# Reading the interface of a minibinder against a Moorena DUF3782 protein

Our starting design was a helical minibinder of 91 residues, lying along a helix of its target, a DUF3782 domain-containing protein from Moorena.

Target sequence: MTDSITLDDFYKLFQESERQRQETERILRESLERSRHEFQQNLAESRAEFDRRAAEADRRLARVEAIAAQTNQAVNALTSRWGNFVENLVAPAVVRLFQERGILVTAIFQRVKARAGSQNLEIDILAVNTNVAVAVEVKSRLTQKNLRQFLTNLEQFKTIMPHYKNYRLYGAVAAIEIDGDVDKFAYNQGLFVIQQAGESVLISNAPDFEPRAW

Starting design: MSKKDKETLKEFDEILDFIEKVFAEEVDPNHEKLQAAYNIILNTKDRKVLIKIYEKVKKLFKKLKKKATKENKDVFNFVKLLYKLAKALLE

This is the structural model for those sequences.
């Protein structure tokens, strides 16, 4: 009995082999299903990480754009007060102001630039007539330093611009703010001072002031 | 560092010196020069150059913070914005 194989023994061996095959197929199918779920989960996690990183990049870009807009607005704000003072108050009034003082200028030029060799000259407003000119320097704040620079520019004016050699040249400064006694220093140097008075401008020098000619 | 990059950094130094003079009320603001500082920061693509620009603005920002008053607060705030912009671009 132990050394012989009957038909019943062979049938039992066949049935056990078939059960083992079916069990192996079941295990493999379950393993493949777990692998598919793991792959899909890993793909979903990868997409979620990409979306988080994209959203973070979008927030950084929005922050940069906001700071850039604020920076550009700050440039405009810093420069706009001075431009309004020049264009809306000083330049329209220059002919009237100097004619009231007996200096009969009739035309104005703005942002006059000239070069002679290595020397440069910039004049904010130049008011002229036949033989008379007034050079006007416009500052947001008049300091002793920038007033001395303007005096140097007036000394060089006729050298750089020889067309005006025979003109009677006067100088003026216009400012929104004036340091301490810098206006008195300007008077002593023979310069006119133009100051804002409400919605207009006026020459603040005394009526009997004697301007320097350059 | 390229020759172009050295020229950009030199230009930026000159603009920061100008801004410091505006802060000290020695010169008036100039739209073109202030805009150039902003444009250099925005347009610098090389990270190594941008780090150098950032360090220059940071140095000026810290210097002016110690000296800021009511009268020059707007110029100080502009430098602060340049500093924040360069910092945000490096992050």
């Amino acid at each position: 009995m132990t050394d012989s194989i009957t038909l019943d023994d062979f049938y039992k061996l066949f049935q056990e082999s078939e059960r083992q095959r079916q069990e192996t197929e079941r295990i493999l199918r379950e393993s493949l299903e777990r692998s598919r779920h793991e792959f899909q989960q890993n793909l979903a996690e990868s997409r979620a990480e990409f979306d988080r990183r994209a959203a973070e990049a979008d927030r950084r870009l929005a922050r940069v754009e906001a700071i850039a807009a604020q920076t550009n607005q700050a440039v405009n704000a810093l420069t706009s007060r001075w431009g309004n003072f020049v264009e809306n108050l000083v330049a329209p009034a220059v002919v009237r102001l100097f004619q009231e003082r007996g200096i009969l200028v009739t035309a104005i030029f703005q942002r006059v630039k000239a070069r002679a060799g290595s020397q440069n000259l910039e004049i904010d407003i130049l008011a002229v007539n036949t033989n008379v000119a007034v050079a006007v320097e416009v500052k947001s704040r008049l300091t002793q330093k920038n007033l001395r620079q303007f005096l140097t520019n007036l000394e060089q004016f006729k050298t750089i611009m020889p067309h005006y050699k025979n003109y009677r040249l006067y100088g003026a400064v216009a400012a929104i703010e004036i340091d301490g006694d810098v206006d008195k220093f300007a008077y002593n140097q023979g310069l006119f001072v133009i100051q804002q008075a409400g919605e207009s401008v006026l020459i603040s020098n005394a009526p009997d002031f004697e301007p320097r000619a350059w | 560092m390229s020759k172009k990059d050295k020229e950009t950094l030199k230009e930026f130094d000159e603009i920061l010196d100008f801004i410091e003079k505006v802060f000290a009320e020695e010169v008036d603001p100039n739209h073109e020069k202030l805009q150039a500082a902003y444009n250099i920061i925005l347009n610098t693509k090389d990270r190594k150059v941008l780090i150098k620009i950032y360090e220059k603005v940071k140095k000026l920002f810290k210097k002016l913070k110690k000296k800021a008053t009511k009268e020059n607060k707007d110029v100080f705030n502009f430098v602060k914005l340049l500093y924040k912009l360069a910092k945000a671009l490096l992050e």

The binder's fourth helix laid Phe78, Leu81, Leu85 and Leu89 along the target from Val64 to Leu78, and its second helix added His31, Leu34, Gln35 and Tyr38 alongside. A binder loop carrying Glu25, Glu26 and Asp28 reached toward the target's Lys139, Ser140, Arg141 and Lys145.

Every structure and every change in binding here came from a model's prediction of the interface, not from measurement.

## Round 1: Ala24Asp

With Ala24Asp, in the binder's first helix, the design was predicted to bind more tightly. Neither side chain kept a steady hold on the target, though a salt bridge appeared between binder Lys33 and target Glu122. The benefit may therefore have been indirect. The edit was carried forward.

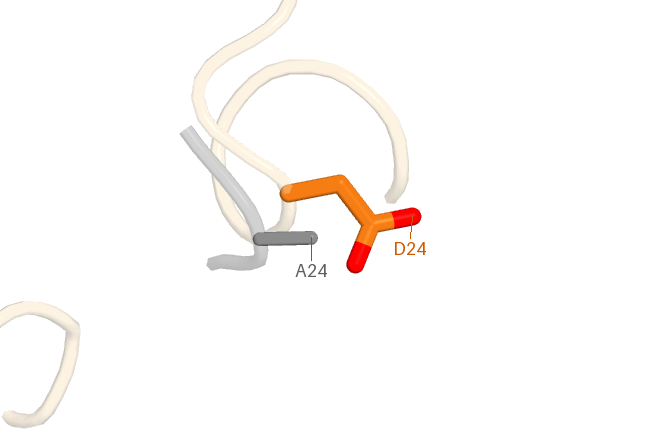
Ala24Asp, with the old side chain gray and the new one orange; target residues, blue in close-ups, are too distant to appear. Dashes in these pictures mark polar contacts in a single prediction; some don't hold up in repeat predictions, and the text doesn't count them.

## Round 2: His31Lys and Asp74Met

Pairing His31Lys in the second helix with Asp74Met in the fourth left predicted binding about the same. Lysine preserved the hydrogen bond to target Asn76 and contact with Thr79 but let go of Val75. Methionine rested against target Ala77 and Leu78, where aspartate had only grazed Leu78. The effects may have cancelled, or both been small. Neither edit was kept.

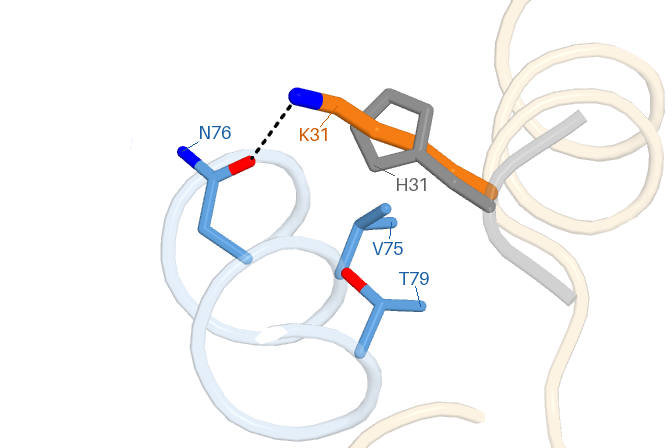
His31Lys beside target Val75, Asn76 and Thr79.

## Round 3: Leu81Thr

Leu81Thr, in the fourth helix, was predicted to bind more weakly. Threonine still met target Gln70 and Thr71, even adding a hydrogen bond to Thr71, while binder Tyr38 lost its bond to the backbone of target Ala68. A small polar group was apparently a poor trade for leucine's nonpolar surface, and leucine stayed.

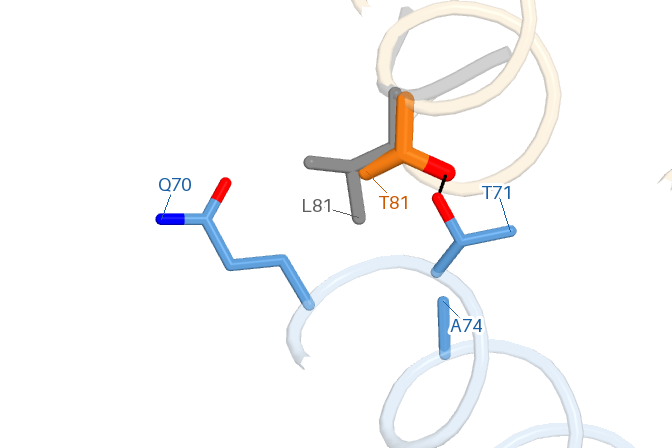
Leu81Thr with target Gln70, Thr71 and Ala74.

## Round 4: Val27Glu and Tyr38Val

Together, Val27Glu in the loop and Tyr38Val in the second helix made the design more likely to bind, by the model. Glutamate turned a faint contact with target Lys139 into a salt bridge. Valine at 38 kept target Thr71 but gave up tyrosine's contact and hydrogen bond with Ala68, and binder Gln35 regained its starting hydrogen bond to target Asn72. Complementary charge, reduced bulk or both could have helped. The pair became part of the best design so far.

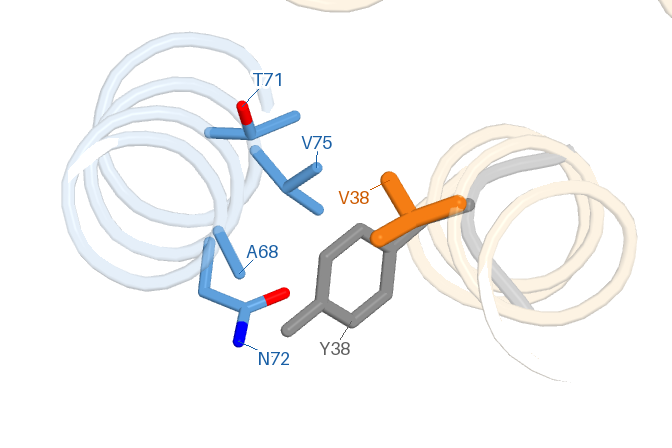
Tyr38Val among target Ala68, Thr71, Asn72 and Val75.

## Round 5: Ala88Leu

Predicted binding hardly moved with Ala88Leu, late in the fourth helix. Alanine had skimmed target Arg63, Val64 and Ile67, and leucine settled against Arg63 and Val64. There seemed to be room for a larger side chain but little reward, so alanine remained.

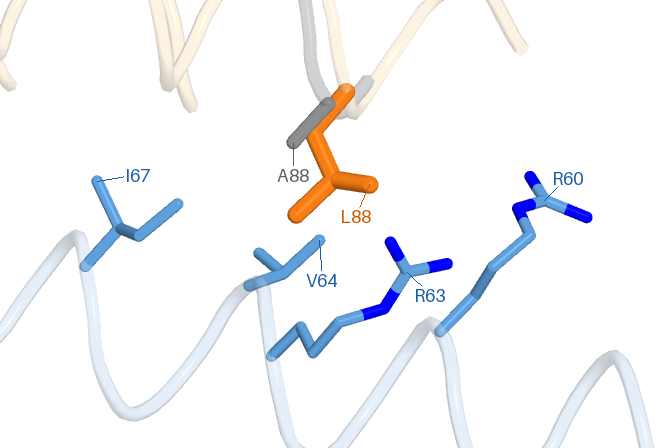
Ala88Leu facing target Arg60, Arg63, Val64 and Ile67.

## Round 6: Lys10Glu

Lys10Glu reversed a charge in the first helix, and the design was predicted to bind about as tightly as before. Neither residue made lasting contact with the target, which fits a position outside the interface. The edit was set aside.

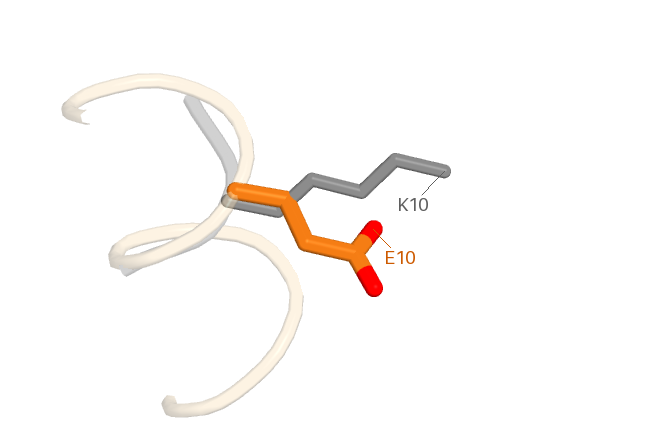
Lys10Glu, with no target residue near enough to show.

## Round 7: Asp28Leu and Pro29Tyr

The loop edits Asp28Leu and Pro29Tyr gave a design predicted to bind far more weakly. Aspartate had formed a salt bridge with target Lys139 and hydrogen bonds with the backbone and side chain of Ser140. Leucine lay against target Trp82, Val138, Lys139 and Ser140 but could supply none of those bonds. Tyrosine kept proline's contacts with target Leu78 and Thr79 and added Trp82.

Losing the polar bonds was a plausible cause, though removing proline's rigid ring may also have mattered. Both edits were dropped.

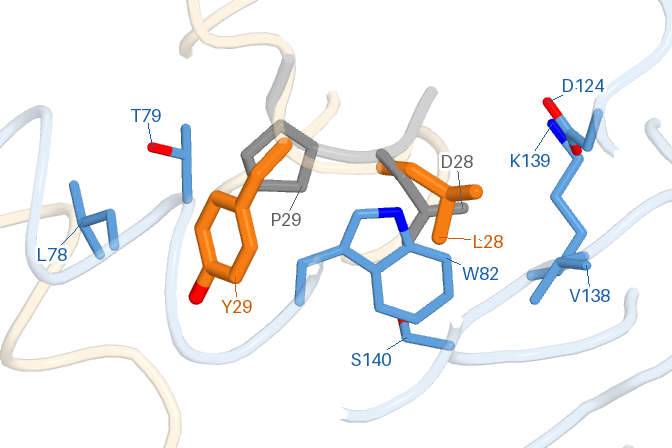
Asp28Leu and Pro29Tyr amid target Leu78, Thr79, Trp82, Val138, Lys139 and Ser140.

## Round 8: Leu85Met

By the model, Leu85Met in the fourth helix made binding less likely. Both side chains sat against target Ile67 and Ala68, so the contacts did not explain the loss. Perhaps branched leucine fitted better than flexible methionine. Leucine was retained.

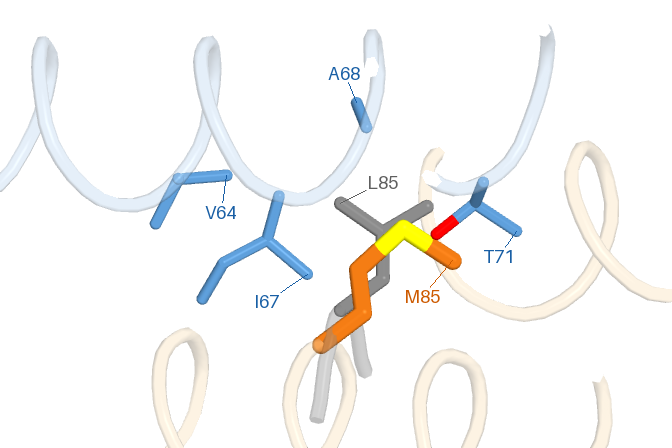
Leu85Met against target Val64, Ile67, Ala68 and Thr71.

## Round 9: Leu81Arg

With Leu81Arg, the design was predicted to bind much more weakly. Arginine kept leucine's contacts with target Gln70 and Thr71 and hydrogen-bonded to Gln70, but binder Lys84 came away from target Ile67. Like threonine, it gained a hydrogen bond and still fared worse, suggesting that this site preferred a nonpolar side chain despite its polar neighbours. The edit was rejected.

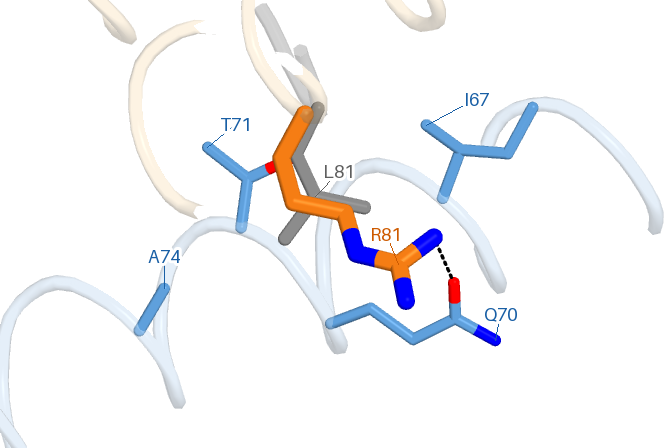
Leu81Arg near target Ile67, Gln70, Thr71 and Ala74.

## Round 10: Leu82Gln and Leu89Met

Combining Leu82Gln and Leu89Met in the fourth helix weakened predicted binding. Glutamine hydrogen-bonded to target Thr71, which leucine had only brushed, and methionine kept the contact with target Val64. Binder Asp28 exchanged its salt bridge with target Lys139 for a hydrogen bond to Trp82, and binder Asp74 reached target Leu78. Meanwhile, binder Leu81 and Leu85 lost target Thr71 and Ala68, respectively. The helix may have sat less snugly, but neither edit could be blamed alone, and neither was kept.

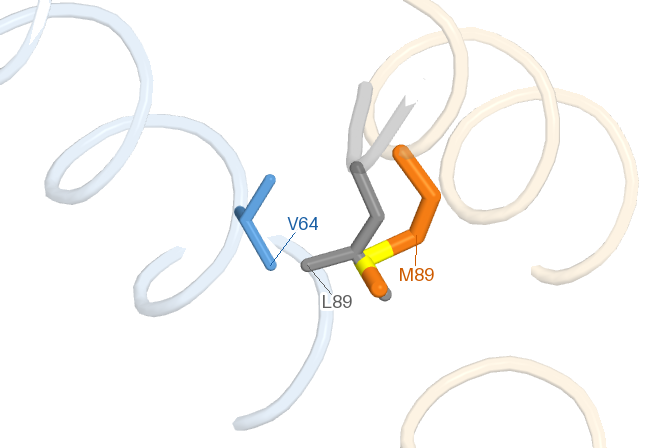
Leu89Met next to target Val64.

## Round 11: Phe78Ser

Phe78Ser, also in the fourth helix, left the design far less likely to bind, by the model. The ring had covered target Thr71, Val75 and Leu78, whereas serine scarcely reached Ala74, Val75 and Leu78. Binder Leu34 also lost target Leu78. New contacts from binder Val75 and Leu82 apparently could not replace a large hydrophobic group at the centre of the interface. Phenylalanine stayed.

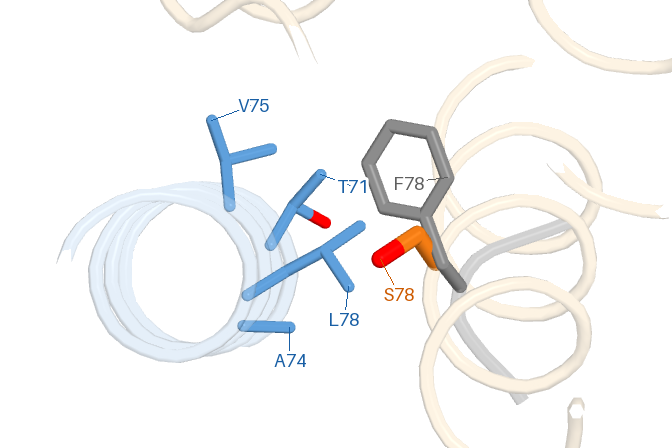
Phe78Ser over target Thr71, Ala74, Val75 and Leu78.

## Round 12: Leu34Tyr

In the second helix, Leu34Tyr was predicted to bind far more weakly. Tyrosine held leucine's contacts with target Val75 and Leu78 and added Thr79. However, binder Pro29 shifted from target Leu78 and Thr79 to Trp82, and binder Glu27 lost its salt bridge with target Lys139. The larger side chain may have crowded the neighbouring loop. It was not adopted.

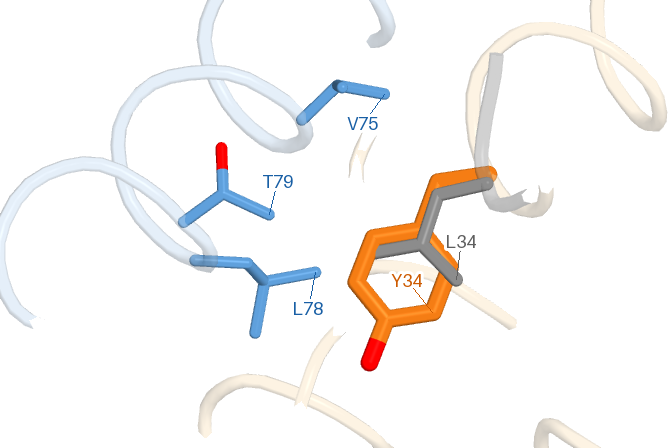
Leu34Tyr with target Val75, Leu78 and Thr79.

## Round 13: Leu34Phe

Leu34Phe was predicted to bind more weakly than the best design so far, though the loss was smaller than with tyrosine. Phenylalanine met target Val75 and Leu78 just as leucine had, and binder Asp74 gained target Leu78, so the contacts showed no obvious fault. Taken together, the two rounds suggested that a ring fitted poorly here and a hydroxyl added to the cost. Leucine remained.

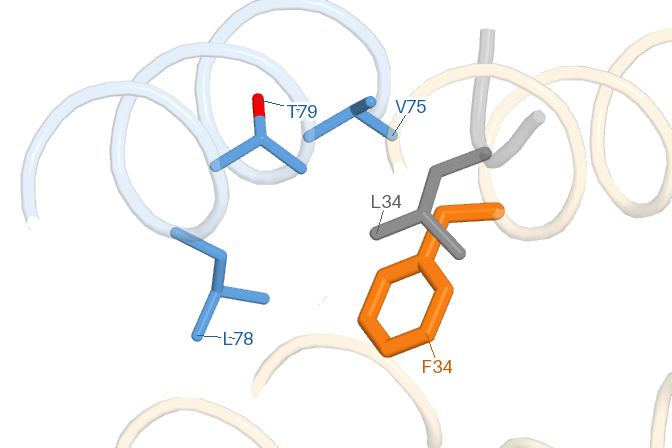
Leu34Phe with target Val75, Leu78 and Thr79.

## Round 14: Glu91Tyr

At the binder's C-terminus, Glu91Tyr made little difference to predicted binding. In the best design so far, glutamate only grazed target Arg60, and tyrosine likewise made glancing contact with Arg60 and Arg63. A chain end may be too mobile to exploit a ring. The edit was left behind.

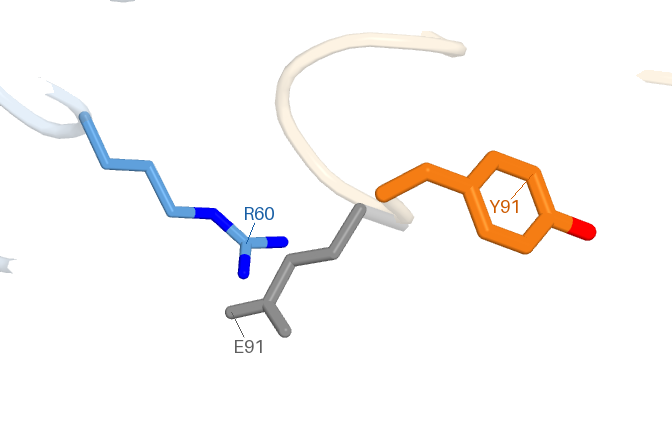
Glu91Tyr near target Arg60.

## Round 15: Asp28Val and Ala88Gln

The design carrying Asp28Val and Ala88Gln was less likely to bind, by the model. Valine touched target Trp82, Val138, Lys139 and Ser140 without aspartate's salt bridge or hydrogen bonds. Glutamine firmed up alanine's faint contacts with target Arg63, Val64 and Ile67 and hydrogen-bonded to Arg63. Suspicion again fell on the loss of binder Asp28, although this round did not isolate it either. Both edits were discarded.

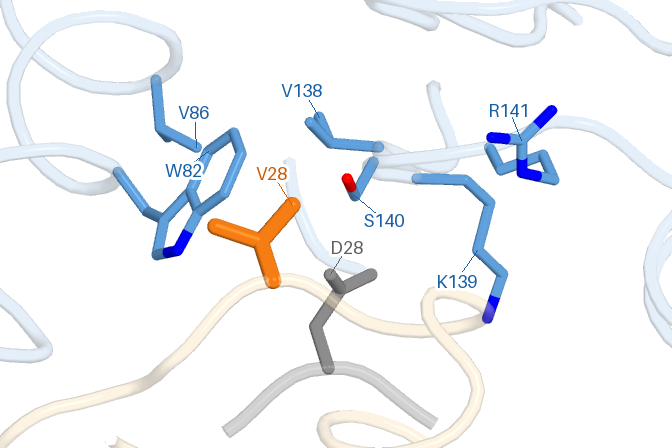
Asp28Val among target Trp82, Val138, Lys139 and Ser140.

## Round 16: Glu25Trp

Glu25Trp, in the loop, left the design about as likely to bind, by the model. The salt bridge with target Arg141 gave way to contact with Arg141 and Thr143, plus a hydrogen bond from the binder's backbone to target Asn146. Binder Glu27 also lost its salt bridge with target Lys139. Gains and losses seemed to balance, and the edit was not taken up.

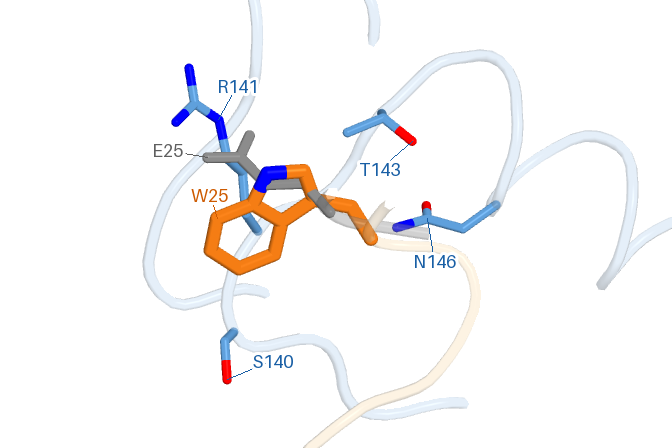
Glu25Trp beside target Ser140, Arg141, Thr143 and Asn146.

## Round 17: Val75Ala

Trimming the binder's fourth helix with Val75Ala left predicted binding essentially unchanged. Both side chains made only marginal contact with target Leu78, and binder His31 lost target Thr79 at no evident cost. The position looked peripheral, and valine stayed.

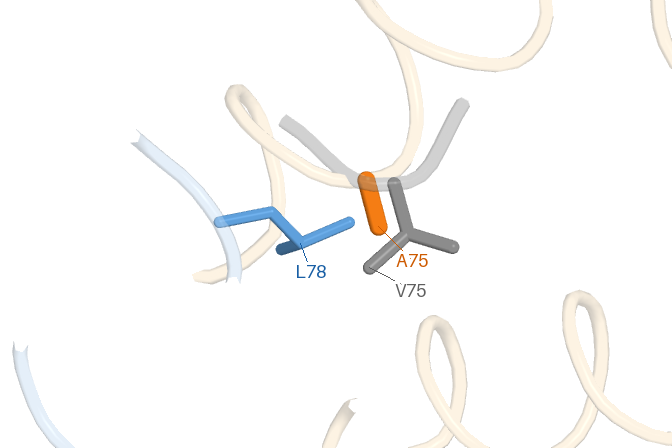
Binder Val75Ala near target Leu78.

## Round 18: Glu25Gly

With Glu25Gly, the design was predicted to bind more tightly. Glycine gave up the salt bridge with target Arg141, but its backbone bonded to target Asn146, and the backbone of binder Phe23 bonded to Arg141. Binder Pro29 left target Leu78 for Trp82 and Ser140, while binder Glu27 lost its bridge to target Lys139.

Tryptophan had also reached Asn146 without benefit, so that bond alone was an unlikely explanation. Glycine's flexibility may have let the whole loop settle more comfortably. The edit was kept.

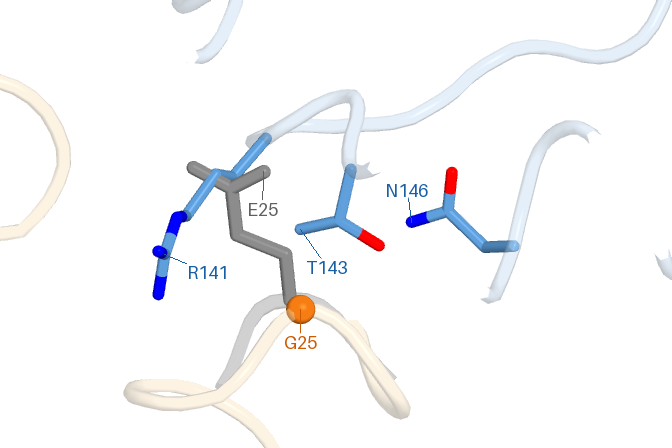
Glu25Gly, with the old binder laid onto the new pose, beside target Arg141, Thr143 and Asn146.

## The best design and what this target wants

The best design overall came from round 18 and carried Ala24Asp, Glu25Gly, Val27Glu and Tyr38Val. It was predicted to bind far more tightly than the start, and the model was confident in its interface.

Final design: MSKKDKETLKEFDEILDFIEKVFDGEEDPNHEKLQAAVNIILNTKDRKVLIKIYEKVKKLFKKLKKKATKENKDVFNFVKLLYKLAKALLE

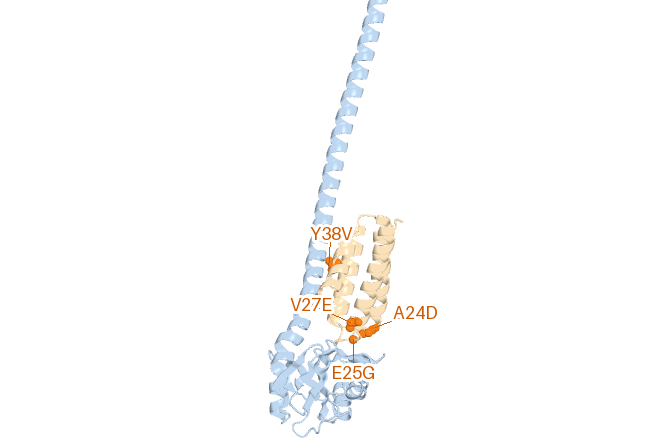
The whole final complex, with the target pale blue, the binder pale orange and side chains that differ from the start as orange spheres.

So what did the predictions favor? Along the target helix, they favored well-fitted hydrophobic side chains on the binder: phenylalanine at 78 and leucine at 34 over target Val75 and Leu78, leucine at 81 against target Gln70 and Thr71, and leucine at 85 against target Ile67 and Ala68.

In the binder's loop, they favored glycine at 25 and designs that kept Asp28, whose carboxylate engaged target Lys139 and Ser140, with Pro29 beside it. The evidence for 28 and 29 came only from paired edits, as did that for Glu27 and Val38, and the Glu27 salt bridge did not survive in the final design. Binder Asp24 helped without steady target contact, while the single edits at 10, 75, 88 and 91 changed little.

The predictions argued against polar replacements at binder positions 78 and 81, aromatic rings at 34, methionine at 85 and, probably, nonpolar residues at 28. On this target, an extra contact or hydrogen bond was no reason to give up a side chain that already fitted.